Stepwise variation of a nanobody against a DUF6894 domain-containing protein from Devosia

The surface covered by the nanobody on its target, a DUF6894 domain-containing protein from Devosia, comprised a strand, the long loop following it and one face of a helix. It presented aromatic and aliphatic side chains among several acidic ones.

Target sequence: MPRYFFHVVNGEFLPDAEGMEIDALDRVKAEAIRVAGEMIRDQGFKLWQTGRYDMYVVDEQNRTQLKLSFEAEDLTGELSGEPDTAMKGTG

Starting nanobody sequence: QLQLVESGGGLVQAGGSLRLSCTASGSIKNAGWFRQGPGKEREFVASISWSSGRTYYVDSVKGRFTISRDNAKNTLYLQMNSLKSEDTAVYYCAAARRSPAGYYSHWGKGTRVTVSS

Computed backbone of the complex, before any changes:
């Protein structure tokens, strides 16, 4: 059964040496979403500090199959004195 | 409740060797060593799969450091050879209890390594 490794970069490199055997790509995608969500939730404000969470899902030949990315940007200081009118009405 | 206890740090001359140990009080899936040098951010050093022994190393330590584990003693090791002043840091043992996991949820308190010239 194929084994996939779920490496994370969120301010530091966090490798997954153990991996997990998963026999369908759709299940690999589901696991990536589930694990990333749990990590982001559990790490408190870390994503606000680093600004970016990347997960690289690699196969046994160390070839990247999937990348899942989250970005966070705090705009409260930039908007406090002026409204952000640049993209009003664009959707 | 997983606890990680490092030992084996100390003062060593450049070119010398040192072996770090980390004993875990419960089950692990991924384990590794991270380090934080003076005035620097923490960085990854090496990791190992508990079940298979698959390893990863940061490029700066390849060929000099060897990570290993002893499943019977539930202990992680880092053999550090050809030490350089750049290797001076507090070394932290870290572990993930679940797979798949790049999530190192448990950390030791660290053991200090000082490499003198």
């Amino acid at each position: 059964m194929p084994r996939y490794f779920f490496h994370v970069v969120n301010g530091e490199f966090l490798p997954d040496a153990e991996g997990m055997e998963i026999d369908a790509l759709d299940r690999v995608k589901a696991e990536a979403i589930r694990v990333a969500g749990e990590m982001i939730r559990d790490q408190g404000f870390k994503l606000w500090q680093t600004g970016r969470y990347d997960m690289y899902v690699v196969d046994e030949q160390n070839r990247t199959q999937l990348k899942l990315s989250f970005e966070a940007e705090d705009l409260t200081g930039e908007l406090s004195g002026e409204p952000d009118t640049a993209m009003k009405g664009t959707g | 409740q997983l606890q990680l206890v490092e030992s084996g740090g100390g003062l060593v001359q450049a070119g010398g060797s040192l072996r770090l140990s980390c004993t875990a009080s419960g089950s692990i899936k991924n384990a590794g060593w991270f380090r934080q040098g003076p005035g620097k951010e923490r960085e990854f050093v090496a990791s190992i799969s508990w079940s298979s022994g698959r390893t990863y190393y940061v490029d700066s330590v390849k060929g000099r450091f060897t990570i290993s584990r002893d499943n019977a003693k539930n202990t992680l090791y880092l053999q550090m050879n050809s030490l350089k002043s750049e290797d001076t840091a507090v070394y932290y043992c870290a572990a993930a209890r679940r797979s798949p996991a790049g999530y190192y949820s448990h950390w030791g308190k660290g053991t200090r390594v000082t490499v003198s010239s």

Each step applied one or more mutations to the running best, initially the starting nanobody. All structures and outcomes were computed, and none was confirmed by experiment.

The first step was p.Tyr56Trp/p.Tyr104Trp. Binder Tyr56 had hydrogen-bonded to target His7 and rested against Ala17, while binder Tyr104 had covered target Leu14 and Pro15, bonding to the latter's backbone. The double mutant was predicted to underperform the running best. Trp56 spread onto target Phe13 and Pro15, but Trp104 kept only Leu14, and both hydrogen bonds disappeared. The larger rings probably failed to compensate for those bonds, although neither mutation was tested alone.

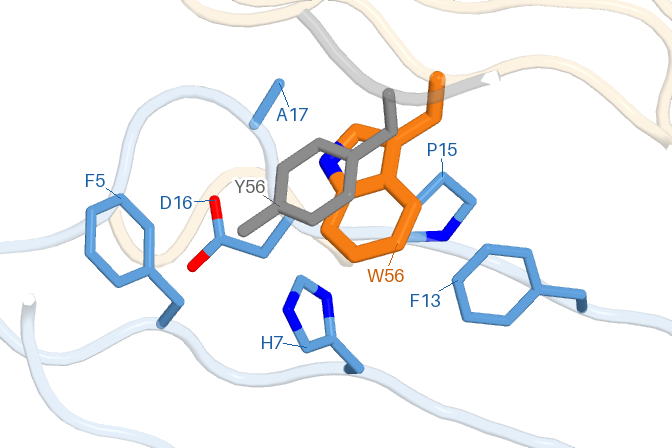
Binder p.Tyr56Trp near target His7, Phe13, Pro15 and Ala17, with the old side chain gray, the new one orange and target residues blue. Each close-up shows one of several predicted models, with close polar atoms joined by dashes; the text goes by what most predictions agree on, which may be fewer bonds.

The second step, p.Ser51Tyr, replaced a serine that had hydrogen-bonded to target Glu18 through both backbone and side chain. When this mutation was made, predicted binding went down. The tyrosine only grazed target Arg3 and Glu18, and both bonds were lost, suggesting that the glutamate was better served by a hydroxyl held close to the binder's backbone.

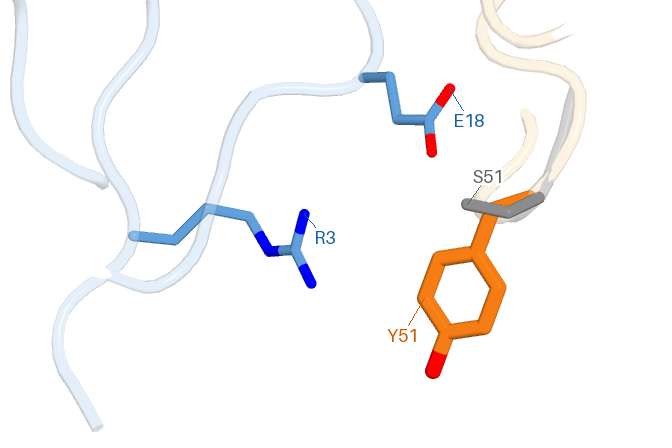
Binder p.Ser51Tyr beside target Arg3 and Glu18.

The third step, p.Ser49Gly, concerned a serine that had lain against target Ala17 and hydrogen-bonded to Glu18. Its computed effect on binding was favorable, and it was carried forward. Glycine itself made little contact, but binder Ser52 gained hydrogen bonds to target Glu18 and the Ala17 backbone. Removing the side chain may have let this binder loop settle more closely against the target.

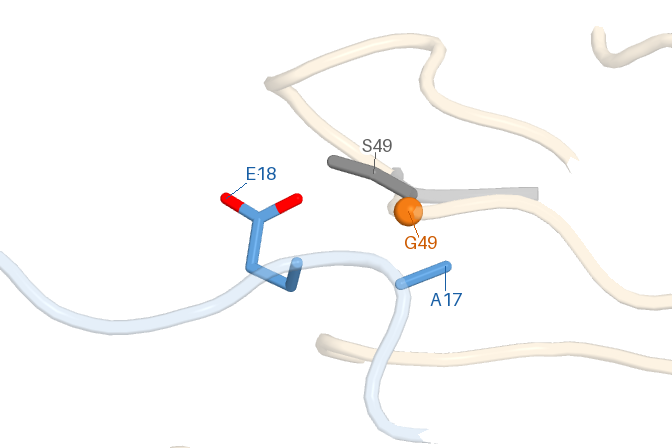
Binder p.Ser49Gly beside target Ala17 and Glu18.

Next came p.Gly49Met/p.Gly102Leu. Binder Gly49 had been in light contact with target Ala17 and Glu18, as had binder Gly102 with target Phe6, Leu14, Pro15, Asp16 and Met39. This binder was predicted to fall far short of the running best. It could not be placed reliably on the target, so its contacts remained unknown. Crowding at either former glycine was a plausible cause.

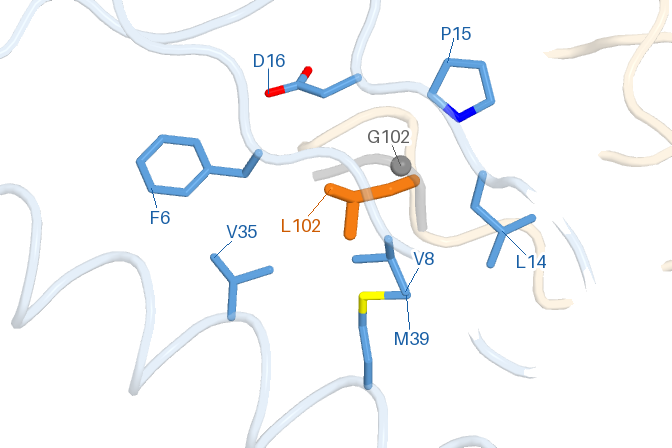
Binder p.Gly102Leu with target Phe6, Leu14, Asp16 and Met39.

The fifth step, p.Arg97Ala, removed an arginine that had no consistent contact with the target. With this mutation, modelled binding went up, and the variant became the running best. Alanine likewise found no partner, but binder Asn30 exchanged its hydrogen bonds to target Asp16 and Glu18 for one to the Pro15 backbone, and binder Arg98 approached the like-charged target Arg34. These contacts did not readily explain the gain.

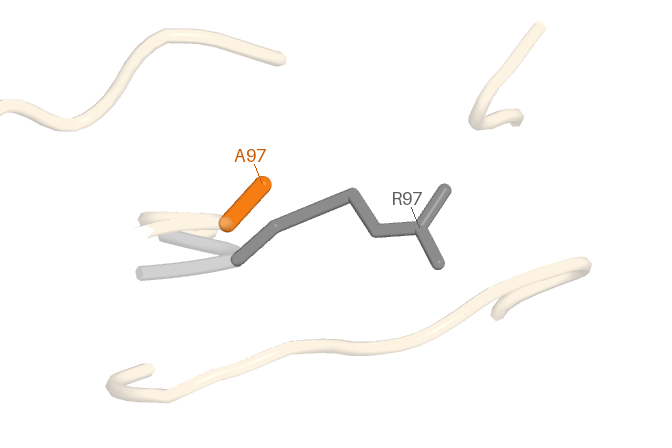
Binder p.Arg97Ala, with no target residue near enough to draw.

The sixth step, p.Ile48Asp, altered a residue that had only brushed target Ala17. The predicted effect was unfavorable. Aspartate remained equally peripheral, but hydrogen bonds were lost between binder Ser52 and target Glu18 and between binder Tyr56 and target His7. A charge in place of a hydrophobic side chain may have disturbed the support for those binder residues.

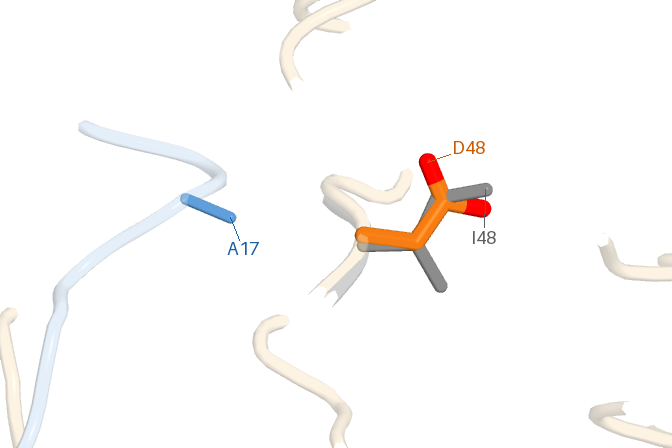
Binder p.Ile48Asp near target Ala17.

In p.Lys29Tyr/p.Ile48Trp, both original residues had been marginal, the lysine lying near target Glu18 and the isoleucine near target Ala17. The resulting binder was expected to bind less well than the running best. Tyr29 settled against Glu18 and Trp48 stayed peripheral, while binder Ser52 lost its side-chain bond to Glu18 and binder Pro100 parted from target Phe6. Added bulk at either position may have shifted the binding loops.

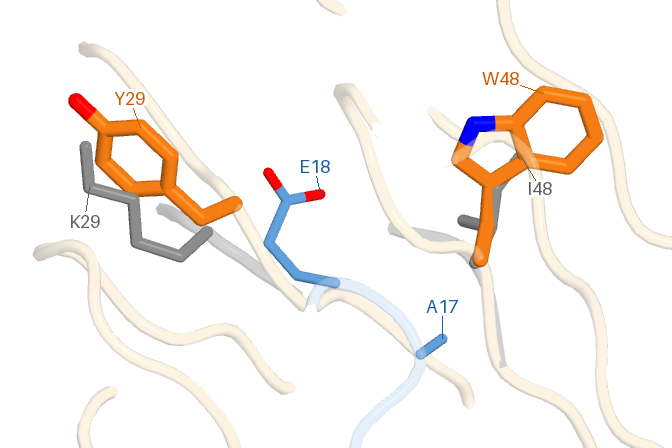
Binder p.Lys29Tyr/p.Ile48Trp with target Ala17 and Glu18.

The eighth step was p.Trp50Gln/p.Tyr56His. Binder Trp50 had bonded to target Glu18 through its backbone, and binder Tyr56 had bonded to target His7 while resting on Pro15 and Ala17. When both were replaced, predicted binding declined. Gln50 preserved the backbone bond, whereas His56 retained Pro15 and Ala17 but lost His7. The shorter ring probably could not span that gap, though removing the tryptophan may also have mattered.

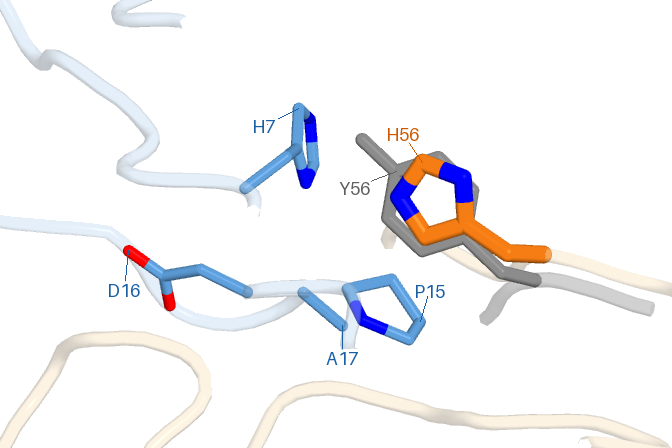
Binder p.Tyr56His with target His7, Pro15, Asp16 and Ala17.

The ninth step, p.Arg98Trp, replaced an arginine that had formed a salt bridge with target Glu38 while lying close to the positive charge of target Arg34. The mutation was computed to be unfavorable for binding. Tryptophan scarcely reached Glu38, and binder Ser99 lost its backbone hydrogen bond to Arg34. The salt bridge had apparently been worth more than the nearby repulsion cost.

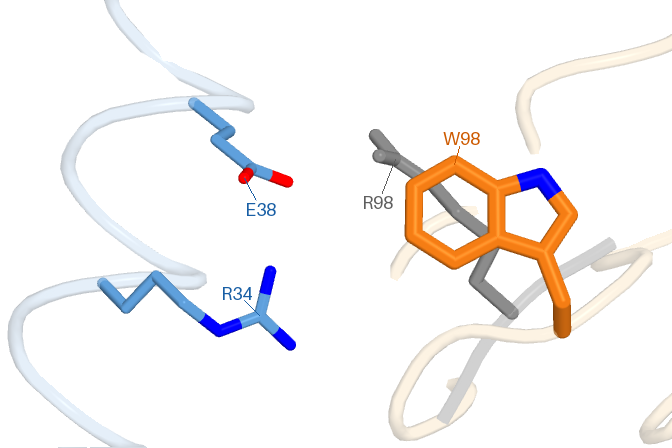
Binder p.Arg98Trp near target Arg34 and Glu38.

The tenth step was p.Lys29Tyr/p.Arg98Thr, affecting the lysine that had grazed target Glu18 and the arginine paired with target Glu38. This binder trailed the running best in predicted affinity. Tyr29 leaned on Glu18 and bonded to the target Gly19 backbone, but Thr98 had no lasting contact, and binder Ser51 and Ser52 each lost a hydrogen bond. Loss of the salt bridge was a likely contributor, as in the preceding step.

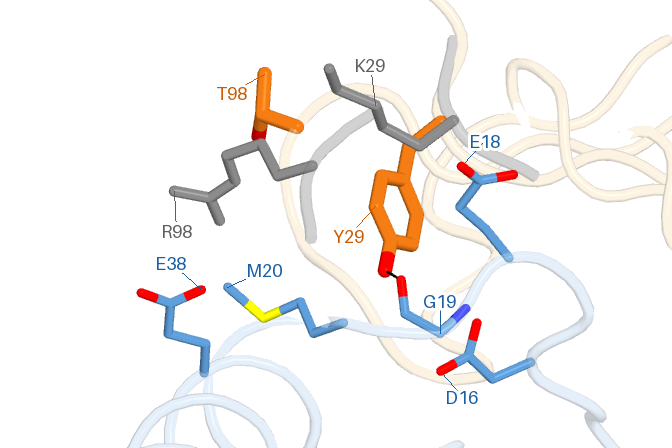
Binder p.Lys29Tyr/p.Arg98Thr with target Glu18, Gly19 and Glu38.

The next step, p.Tyr56Pro/p.Tyr104Trp, changed the tyrosines that had bonded to target His7 and the target Pro15 backbone, respectively. Once these mutations were made, computed binding went down. Pro56 touched only target Ala17, while Trp104 kept target Leu14 and the backbone bond but no longer lay against Pro15. Every replacement of binder Tyr56 had thus lost the His7 bond, which suggested a role for its hydroxyl, although each came with a second mutation.

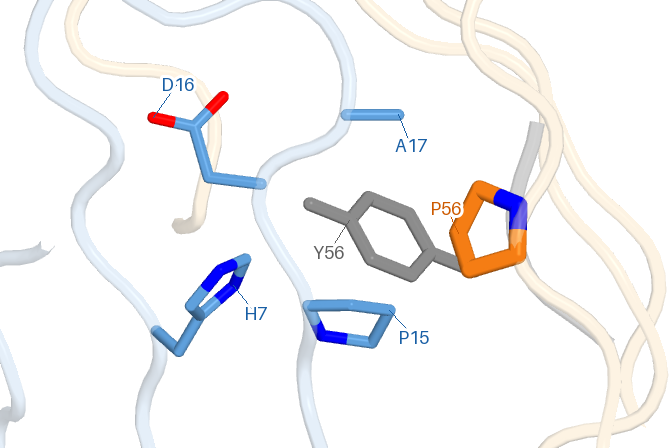
Binder p.Tyr56Pro with target His7, Pro15, Asp16 and Ala17.

The twelfth step was p.Lys29Arg/p.Gly102Val. Binder Lys29 had skimmed target Glu18, and binder Gly102 had sat loosely over target Phe6, Val8, Leu14, Asp16 and Met39. The pair was predicted to favor binding, and both mutations entered the running best. Arg29 remained marginal, whereas Val102 fitted closely against all the glycine's neighbors as well as target His7 and Val35. Target Glu12 traded its salt bridge with binder Arg42 for a bond to the backbone of binder Phe44. Filling a largely hydrophobic hollow with valine was the likeliest explanation, but its contribution was not separated from that of Arg29.

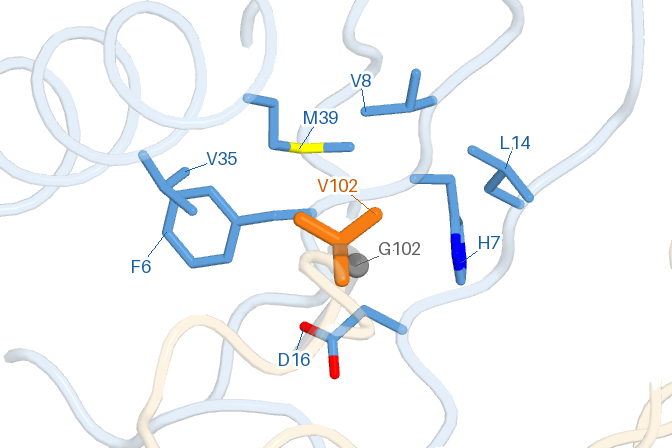
Binder p.Gly102Val among target Phe6, His7, Val8, Leu14, Asp16, Val35 and Met39.

The thirteenth step, p.Tyr103Asn, replaced a ring that had lain along target Glu38, Met39 and Asp42 on the helix and hydrogen-bonded to Asp42. The mutant roughly matched the running best in predicted binding, and tyrosine was retained. Asparagine kept the Met39 contact and bonded to Glu38 instead, so the new polar contact may have offset those lost.

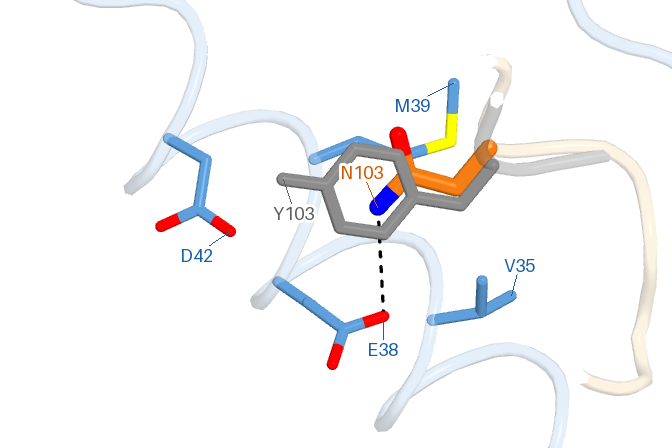
Binder p.Tyr103Asn with target Val35, Glu38, Met39 and Asp42.

The fourteenth step was p.Ser52Arg/p.Pro100Phe. Binder Ser52 had hydrogen-bonded to target Ala17 and Glu18, and binder Pro100 had nestled among target Phe6, Met20, Glu31 and Val35. With these mutations, predicted binding fell steeply. In an altered pose, Phe100 touched the same residues as proline, while Arg52 gave up the serine's bonds and formed a salt bridge with target Glu21, close to the like-charged target Arg3. Lost hydrogen bonds, repulsion and the larger ring could each have contributed.

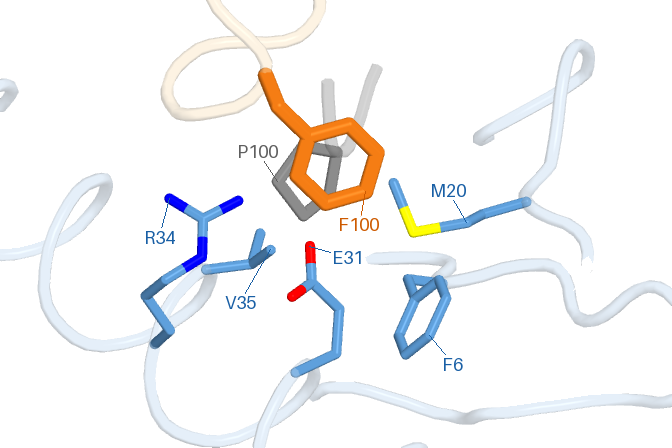
Binder p.Pro100Phe with target Phe6, Met20, Glu31 and Val35, the old binder superimposed on the new pose.

The fifteenth step, p.Val102Phe, enlarged the side chain seated between the target's strand, loop and helix. Its modelled effect on binding was strongly unfavorable. Phenylalanine kept target Phe6, Asp16 and Val35 but lost His7, Val8, Leu14 and Met39. The hollow appeared too small for an aromatic ring, a size limit that may also have affected the earlier leucine variant.

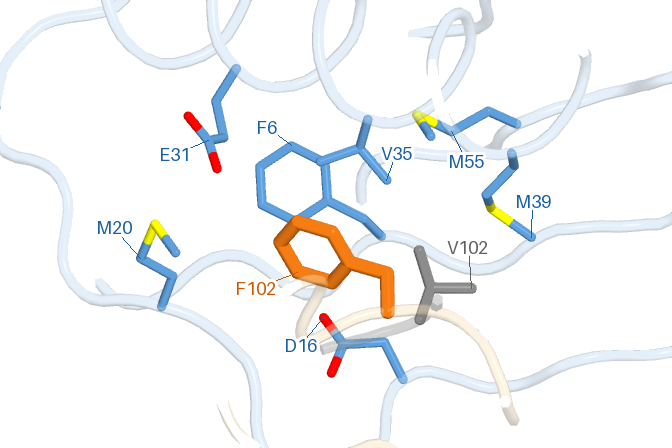
Binder p.Val102Phe with target Phe6, Asp16, Val35 and Met39.

The sixteenth step, p.Pro100Tyr, replaced the proline that had contacted target Phe6, Met20, Glu31 and Val35. This binder was predicted to underperform the running best by a wide margin. Tyrosine made no persistent contact, and the pose shifted, with binder Asn30 and Phe44 losing their bonds to target Pro15 and Glu12, respectively. Proline probably provided both a compact fit and a constrained loop shape that an aromatic residue could not reproduce.

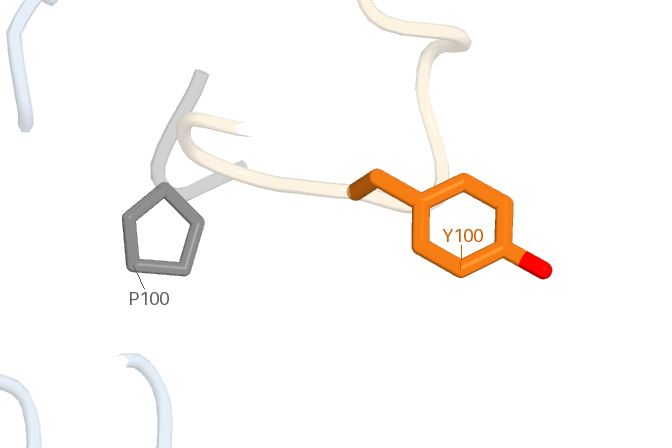
Binder p.Pro100Tyr, with the old binder superimposed on the new pose and no target residue near enough to draw.

The best design overall was that of the twelfth step, carrying p.Lys29Arg/p.Ser49Gly/p.Arg97Ala/p.Gly102Val. It was predicted to bind far better than the starting nanobody, and its interface was modelled with confidence.

Final nanobody sequence: QLQLVESGGGLVQAGGSLRLSCTASGSIRNAGWFRQGPGKEREFVASIGWSSGRTYYVDSVKGRFTISRDNAKNTLYLQMNSLKSEDTAVYYCAAAARSPAVYYSHWGKGTRVTVSS

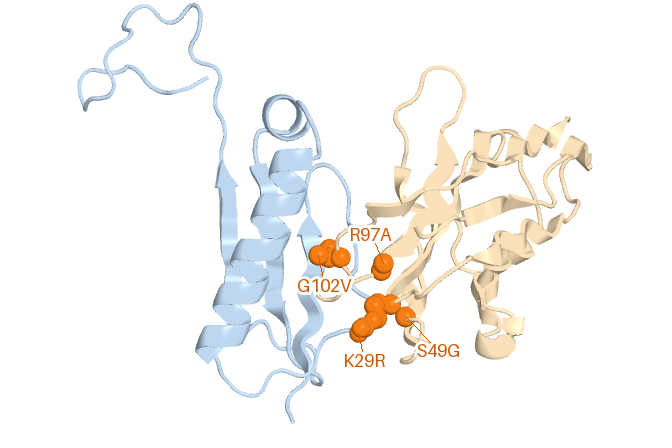
The whole final complex, with the target pale blue, the binder pale orange and side chains differing from the start as orange spheres.

Taken together, the predictions favored a binder that placed compact nonpolar residues on the hydrophobic patch around target Phe6 and Val35, namely proline at binder position 100 and valine at 102. Along the target loop, they favored small hydrogen-bonding side chains, with binder Ser51 and Ser52 engaging target Glu18 and glycine at binder position 49 apparently making room. Binder Tyr56 and Tyr104, bonded to target His7 and the Pro15 backbone, were best retained, although the evidence came only from paired mutations. Arginine was preferred at binder position 98, opposite target Glu38, and alanine at 97 for reasons that remained unclear. Binder position 103 accepted either tyrosine or asparagine, and no separate benefit was established for binder Arg29.

The predictions weighed most heavily against aromatic bulk at binder positions 100 and 102, and against enlarging both glycines at 49 and 102 together. They also disfavored a large ring at binder position 51, an acidic residue at 48 and removal of the positive charge at 98.